# Design review: a minibinder against a DUF1203 domain-containing protein

A loop leucine, set among glutamates, an arginine and prolines, is the most distinctive residue of this site on the target, a DUF1203 domain-containing protein from Pseudonocardiales. The binder is a helical miniprotein of 91 residues. All structures and binding effects described here are computed, not measured.

Target sequence: MSFLIEAVPASYLDRIRSAGRDEAGNPLAPRIDEEGGTPLRCCLRESLPGERLLLIAYTPPGTAGAYAERGPLFVHAEDCPGYATVTEYPPGLAHRRQIVRAYDERGDMGEGALVEDGEQGAREIARLLAEPGVAIVHVRNVVAGCYNFCAHPA

Starting design: MSKEELKKVKKFIKNFKKIIREFVKAGEIPDDALQKASQLIRKMRNVESLSEDEVEEIKKEAIEIIEEMEEFLSEDEREKLRKKLDKFKKQ

Modelled complex:
């Protein structure tokens, strides 16, 4: 199944930056990432040393009821061009072990899998989206479980 | 790789990261160039497990990325970094 990758949308982040607070009401507090290596959800790559980041609370799309959750993620503090190659598993995060997790049209959690890299991740996203009733697939960090990005049916 | 060679490679990596920080600070670097730098730094995390050939490829790629990024610096910024860039490329 073909898929479309969705990063945290640039327009959403423009509103957050303009408001000065995230969706949970936390004040934005930019900080410099001295070491780099932080997965950025605006552009789907790891940060470089010296980049200014925001930690925000974010509600990923496609979940509902008891499965709805809000969690932390990092984005660039300044404007970011986003992730443009939406038909491709993000190469900037393709080295990372991830959890892929399907959600149905009601937003209920379905099948999940551990994937070792982007090649396996793309295959599992395509497989899950081909299953009846699956509406969206989340990709999440293995240890912390934090949201990275999602995939929609093409 | 010997203990002495590993120490030299770790210093190269530290210096590369310092230079990347200067490019980030300067601004105006396109994201596709930043993504290449990010990918290379990722490869450097496993330096202890890299072969000598892989280390040589990483050093070559690091110089190519820096040369690509230099093209986006203003003349003032390039001059400020000239000594650091020249020293790094001679490693």
């Amino acid at each position: 199944m073909s898929f479309l990758i969705e990063a945290v949308p640039a327009s959403y982040l423009d509103r957050i930056r303009s408001a000065g607070r995230d969706e949970a009401g936390n004040p934005l507090a930019p900080r410099i990432d001295e070491e780099g290596g932080t997965p950025l959800r605006c552009c789907l790559r790891e940060s470089l040393p010296g980049e200014r980041l925001l930690l925000i609370a974010y509600t990923p799309p496609g979940t509902a009821g008891a499965y709805a959750e809000r969690g932390p993620l990092f984005v660039h503090a300044e404007d970011c061009p986003g992730y443009a190659t939406v038909t491709e598993y993000p190469p900037g995060l393709a080295h990372r072990r991830q959890i892929v997790r399907a959600y149905d049209e009601r937003g209920d959690m379905g099948e999940g899998a551990l994937v070792e890299d982007g090649e396996q991740g793309a295959r599992e996203i395509a497989r899950l989206l081909a299953e009846p009733g699956v509406a969206i697939v989340h990709v999440r960090n293995v240890v912390a479980g934090c949201y990275n990005f999602c995939a929609h049916p093409a | 790789m010997s203990k002495e060679e590993l120490k030299k490679v770790k210093k190269f990596i530290k210096n590369f990261k310092k230079i990347i920080r200067e490019f980030v600070k300067a601004g105006e670097i396109p994201d596709d160039a930043l993504q290449k730098a990010s990918q290379l730094i990722r490869k450097m995390r496993n330096v202890e497990s890299l072969s000598e050939d892989e280390v040589e490829e990483i050093k070559k790629e690091a110089i190519e990325i820096i040369e690509e990024m230099e093209e986006f610096l203003s003349e003032d910024e390039r001059e400020k970094l000239r000594k650091k860039l020249d020293k790094f490329k001679k490693q």

At the start, binder Ile20 and Val24 on helix 1 and Leu34 and Ala37 on helix 2 gather around that leucine, target Leu48. Each candidate changes the binder and is compared with the baseline, the best design so far.

## 1. Positions 20, 34 and 38

This candidate changes isoleucine 20 to leucine, leucine 34 to glycine and serine 38 to valine. Ile20 and Leu34 rest against target Leu48, while Ser38 hydrogen-bonds to the backbone of target Glu46.

The modelled interface deteriorates sharply, and the changes are dropped. No reliable binding pose emerges. Lost hydrophobic cover, a weakened helix or the missing hydroxyl could each contribute, but their effects cannot be separated here.

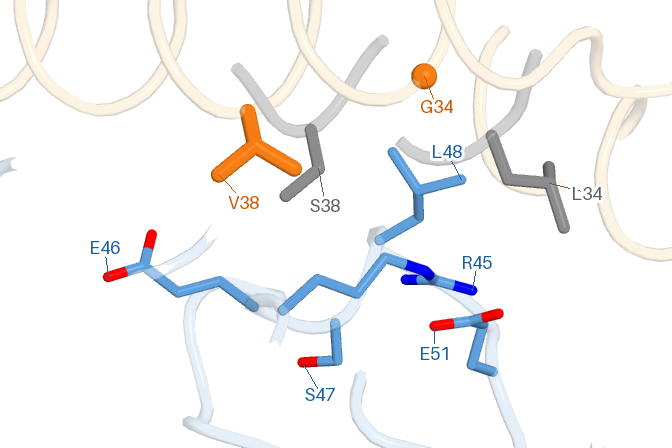
Serine 38 to valine and leucine 34 to glycine, with old side chains gray, new ones orange and target residues, including Glu46 and Leu48, blue. Dashes in these pictures mark polar contacts in a single prediction; the discussion ignores those that don't recur across predictions.

## 2. Position 45

On helix 2, the change is arginine 45 to leucine. The arginine forms a salt bridge with target Glu46.

Computed binding goes down, so the starting design stays. The binder cannot be placed with confidence; possibly a hydrophobic side chain suits this polar spot poorly.

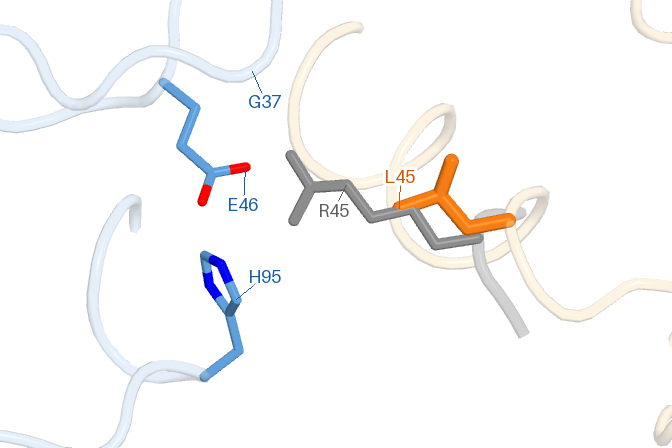
Arginine 45 to leucine, near target Gly37, Glu46 and His95.

## 3. Position 31

This candidate changes aspartate 31 to tryptophan on helix 2. The aspartate makes a salt bridge with target Arg45 and touches target Pro81.

The modelled interface improves greatly, and this becomes the baseline. Trp31 lies against target His76, Asp79, Cys80 and Pro81 and hydrogen-bonds to the Asp79 backbone. Its broad ring probably buries enough surface to outweigh the lost salt bridge. Elsewhere, binder Arg42 trades its hydrogen bond to target His95 for one to the target's Pro91 backbone, and binder Ile41 leaves target Pro49.

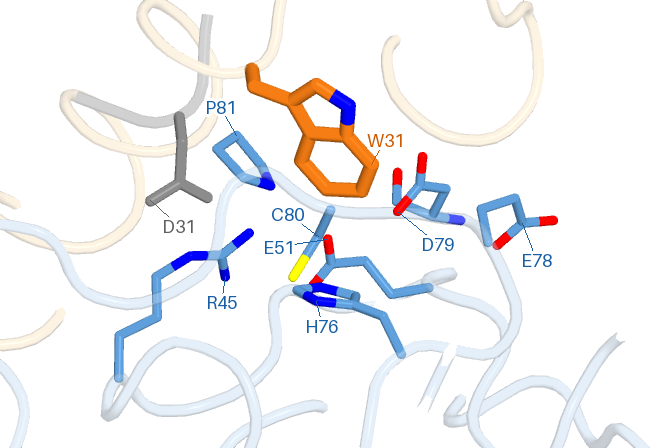
Aspartate 31 to tryptophan, with target Arg45, His76, Asp79, Cys80 and Pro81.

## 4. Position 45

The change is arginine 45 to lysine. In this baseline, the arginine leans on target His95 and hydrogen-bonds to it.

The swap is predicted to be tolerated, without benefit, and is not kept. Lys45 forms a salt bridge with target Glu46 instead, so one polar interaction seems to stand in for another.

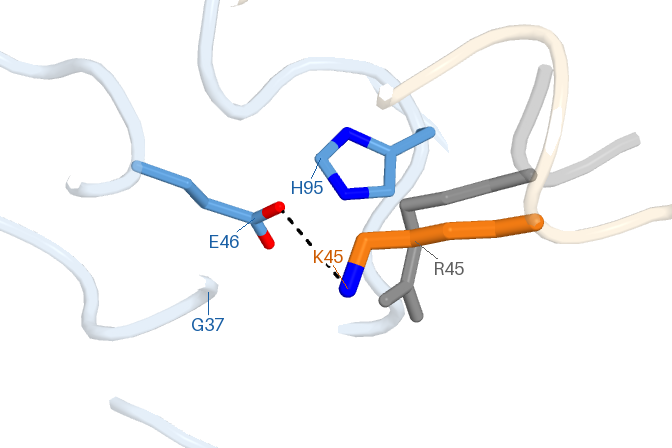
Arginine 45 to lysine, beside target Glu46 and His95.

## 5. Position 21

On helix 1, this candidate changes arginine 21 to leucine. The arginine pairs with the negative charge of target Glu34 and lies against target Pro49.

Computed binding goes down steeply, and Arg21 stays. Leucine still touches Pro49 but cannot form the salt bridge, which suggests that the charge pairing is what matters here.

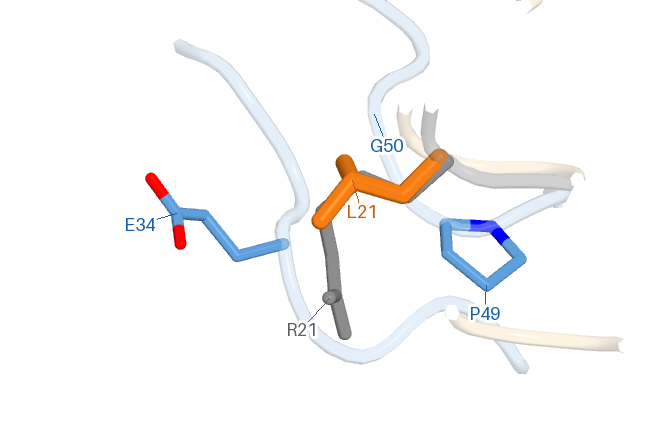
Arginine 21 to leucine, with target Glu34, Pro49 and Gly50.

## 6. Position 42

The change is arginine 42 to glycine on helix 2. The arginine contacts target Pro91, Gly92 and His95 and hydrogen-bonds to the Pro91 backbone.

This is predicted to be advantageous, and Gly42 joins the baseline. The glycine only grazes target Glu46 and His95, while binder Gln39 now reaches target Pro91. Removing a bulky side chain may let the helix settle against that loop, though the contacts do not fully explain the gain.

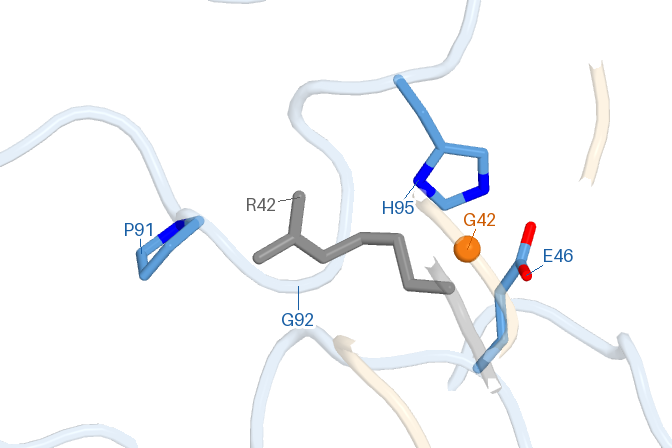
Arginine 42 to glycine, with target Glu46, Pro91, Gly92 and His95.

## 7. Position 46

In a binder loop, this candidate changes asparagine 46 to histidine. The asparagine just brushes target His95.

Computed binding holds about level, and the baseline stands. Histidine makes the same marginal contact, probably too slight to matter.

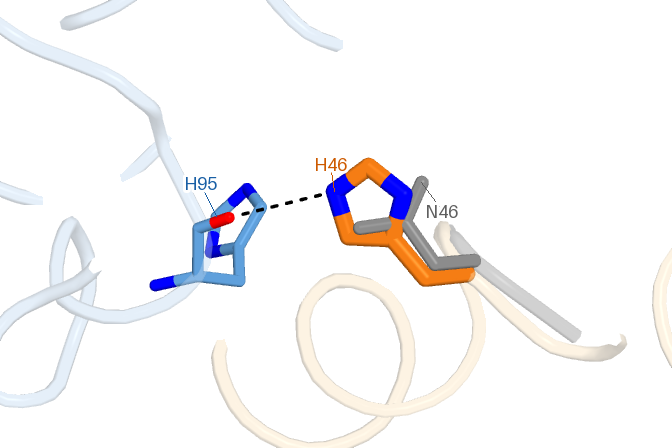
Asparagine 46 to histidine, near target His95.

## 8. Position 87

The change is lysine 87 to aspartate on helix 4, where the lysine has no consistent contact with the target.

The modelled interface is essentially unaffected, and the change is set aside. Aspartate finds no partner either, so the charge reversal is probably too distant to be felt.

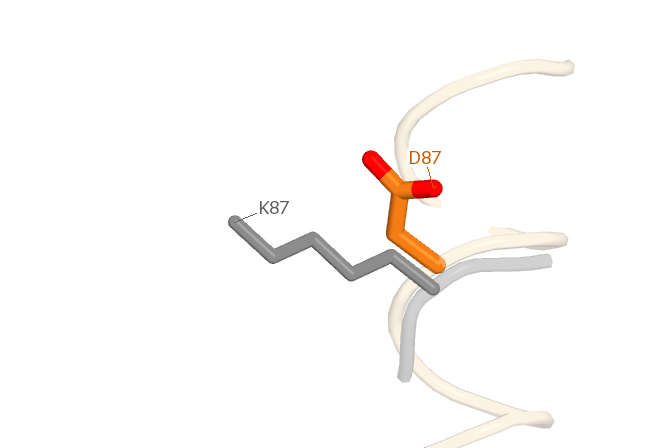
Lysine 87 to aspartate, with no target residue close enough to draw.

## 9. Position 25

This candidate changes lysine 25 to arginine on helix 1. The lysine does not engage the target in any sustained way.

The change is predicted to be neutral, and the baseline keeps Lys25. Arginine preserves the charge and likewise makes no lasting contact, which likely explains the result.

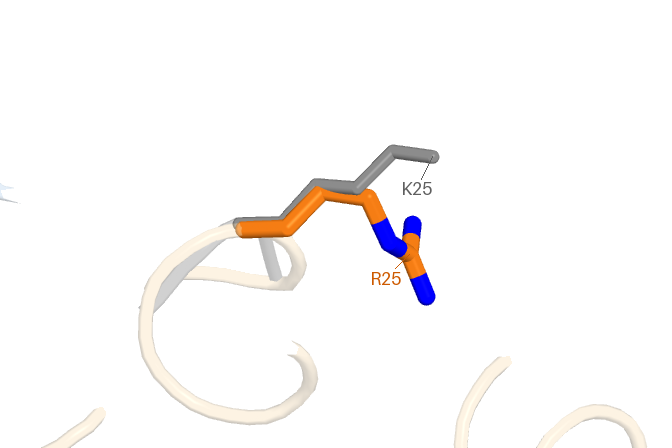
Lysine 25 to arginine, with no target residue near enough to show.

## 10. Position 38

Here serine 38 to valine is the only change. From helix 2, the serine touches target Arg45 and Leu48 and hydrogen-bonds to the target's Glu46 backbone.

It is predicted to be severely damaging and is discarded. No dependable pose is found. Valine lacks the hydroxyl, and its branched side chain probably crowds a close approach to the target. This change may be enough to account for candidate 1, although that does not clear the other changes made there.

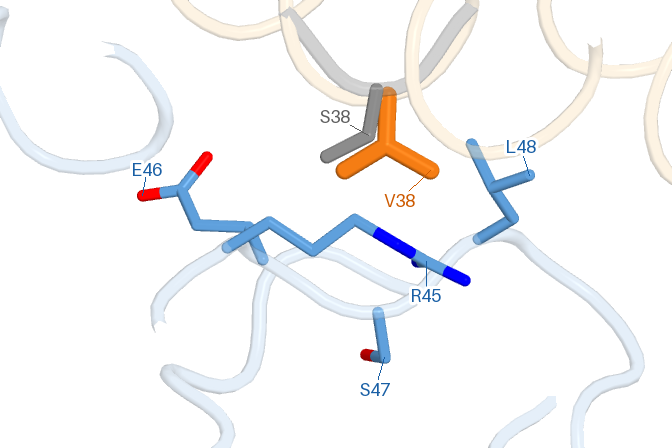
Serine 38 to valine, laid onto the earlier design's pose, with target Arg45, Glu46, Ser47 and Leu48.

## 11. Position 34

This candidate changes leucine 34 to valine, shortening a helix 2 side chain that rests on target Leu48.

The modelled interface deteriorates markedly, so Leu34 remains. Valine still touches Leu48 and also meets target Arg45, but its neighbours rearrange. Binder Trp31 leaves target His76 for target Cys43 and Arg45, and binder Ser38 loses Leu48. Leucine's length and shape probably help seat the whole helix.

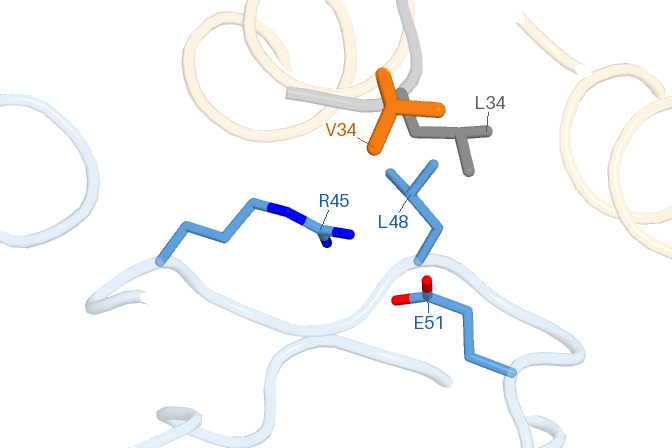
Leucine 34 to valine, with target Arg45, Leu48 and Glu51.

## 12. Position 38

The change is serine 38 to asparagine. The serine sits against target Arg45 and Leu48, hydrogen-bonded to the backbone of target Glu46.

Computed binding goes down, and serine is retained. Asparagine keeps those interactions, but binder Gln35, Ala37 and Gln39 lose touch with target Arg45, Leu48 and Pro91, respectively. The larger side chain seems to prop the helix away, implying that size matters as well as hydrogen bonding.

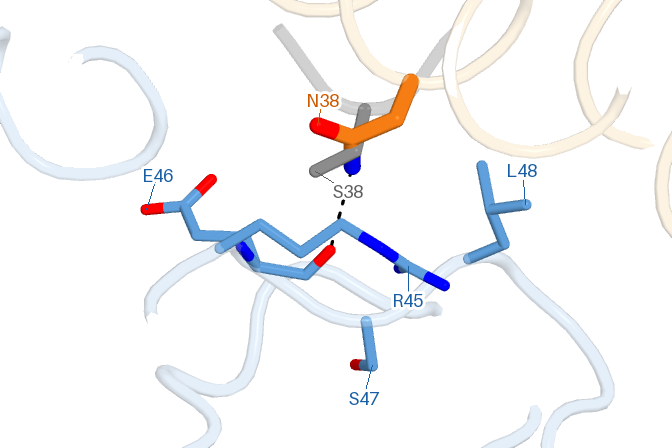
Serine 38 to asparagine, with target Arg45, Glu46, Ser47 and Leu48.

## 13. Position 24

On helix 1, this candidate changes valine 24 to leucine. The valine nestles against target Leu48, Gly50 and Glu51.

The modelled interface deteriorates, and the baseline is unchanged. Although larger, leucine only skims the target from Leu48 to Glu51. The compact valine probably matches this surface better.

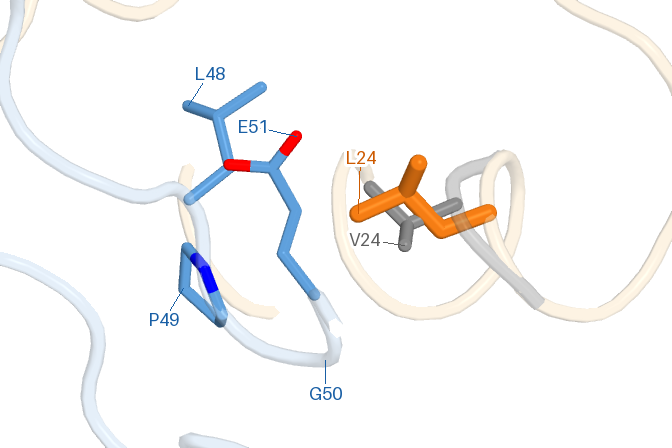
Valine 24 to leucine, with target Leu48, Pro49, Gly50 and Glu51.

## 14. Position 45

The change is arginine 45 to serine. The arginine now forms a salt bridge with target Glu46, touches target His95 and lies near the like charge of target Arg96.

Computed binding is about the same, and serine is not adopted. It makes only faint contact with His95. The salt bridge therefore appears dispensable in this baseline, perhaps because relief from Arg96 repulsion offsets its loss.

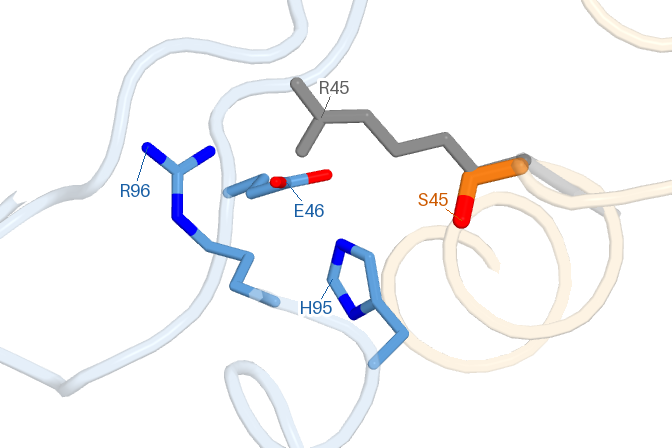
Arginine 45 to serine, with target Glu46, His95 and Arg96.

## 15. Positions 25, 39 and 45

This candidate combines lysine 25 to arginine, glutamine 39 to tryptophan and arginine 45 to lysine. Lys25 has no regular target partner, Gln39 on helix 2 touches target Pro91, and binder Arg45 engages target Glu46 and His95.

Computed binding goes up, and all three changes enter the baseline. Trp39 covers target Pro91 and Gly92, Lys45 keeps the Glu46 and His95 contacts without the close approach to target Arg96, and Arg25 remains unengaged. The changes at 25 and 45 are each neutral alone, the latter in an earlier baseline. Tryptophan's broader packing is thus a plausible source of the gain, but no candidate isolates it.

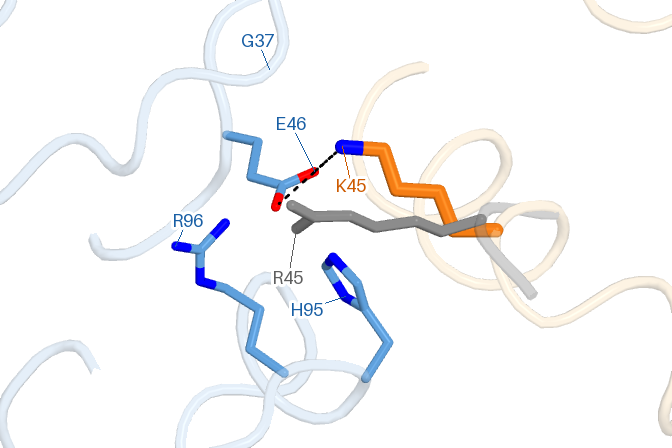
Arginine 45 to lysine, with target Glu46, His95 and Arg96.

## 16. Positions 38, 39 and 46

The changes are serine 38 to lysine, tryptophan 39 to tyrosine and asparagine 46 to serine. Ser38 contacts target Arg45, Leu48 and the Glu46 backbone, Trp39 lies on target Pro91 and Gly92, and Asn46 grazes target His95.

Together they are predicted to be highly damaging, and none is kept. The binder's placement becomes uncertain. A long lysine at the apparently tight position 38 is the likeliest cause, though the other changes may contribute.

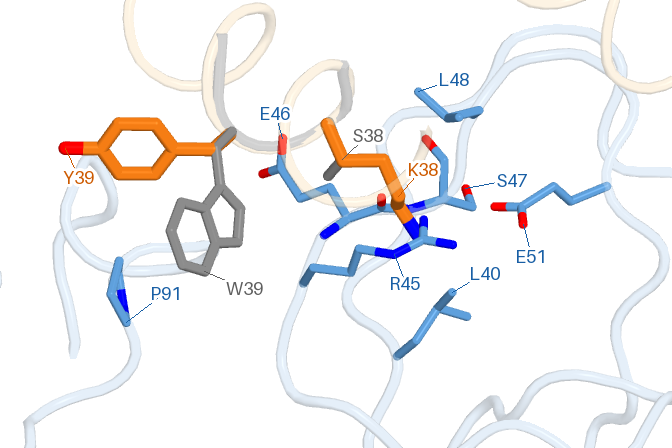
Serine 38 to lysine and tryptophan 39 to tyrosine, laid onto the earlier design's pose, with target Arg45, Glu46, Leu48 and Pro91.

## 17. Position 21

This candidate changes arginine 21 to glutamate. The arginine forms a salt bridge with target Glu34 and runs along target Pro49 and Gly50.

Computed binding goes down drastically, and the baseline holds. No convincing complex is predicted. Glutamate probably turns attraction to Glu34 into repulsion, consistent with the cost of removing the positive charge in candidate 5.

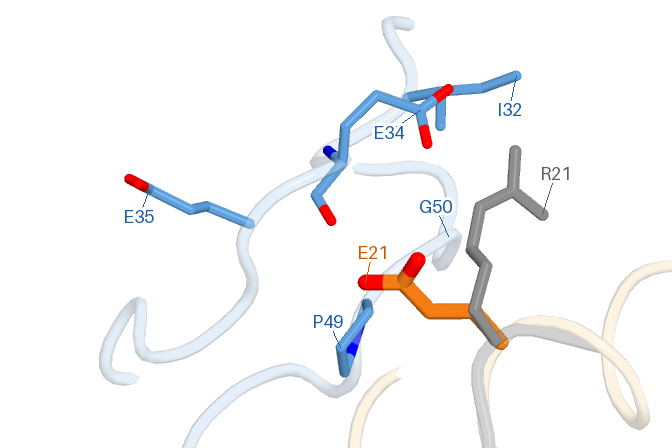
Arginine 21 to glutamate, laid onto the earlier design's pose, with target Glu34, Pro49 and Gly50.

## What this target wants

The best design is candidate 15, which differs from the start by carrying Arg25, Trp31, Trp39, Gly42 and Lys45. Its interface is confidently predicted, and its computed binding is far better than that of the starting design.

Final design: MSKEELKKVKKFIKNFKKIIREFVRAGEIPWDALQKASWLIGKMKNVESLSEDEVEEIKKEAIEIIEEMEEFLSEDEREKLRKKLDKFKKQ

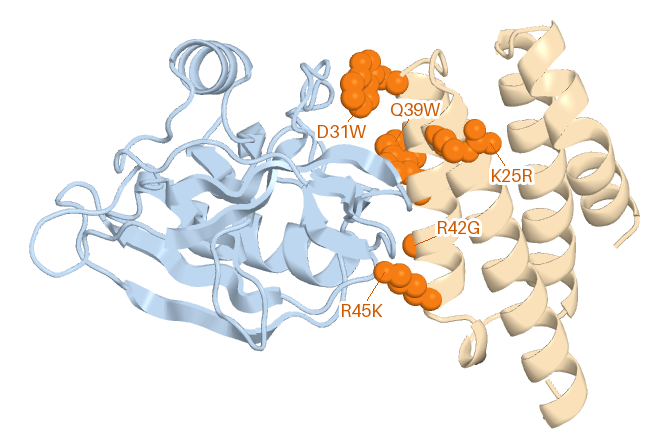
The final complex, with the target pale blue, the binder pale orange and side chains that differ from the start as orange spheres.

The predictions favor a closely fitted hydrophobic cluster around target Leu48, made of binder Ile20, Val24, Leu34 and Ala37. Beside it, they favor a small hydrogen-bonding serine at 38 for the target's Glu46 backbone and a positively charged arginine at 21 for target Glu34. The largest modelled gain comes from tryptophan at 31, lying against target His76 and Asp79 to Pro81.

Near target Pro91, the predictions prefer glycine to arginine at binder position 42 and, less certainly, support tryptophan at 39. Position 45 accepts the polar residues arginine, lysine and serine, while the single changes at 25, 46 and 87 make little difference.

The predictions argue against larger side chains at 38, loss or reversal of the charge at 21, and leucine at 45. Around target Leu48, they disfavor even conservative swaps such as valine at 34 or leucine at 24, where shape appears to count as well as hydrophobicity.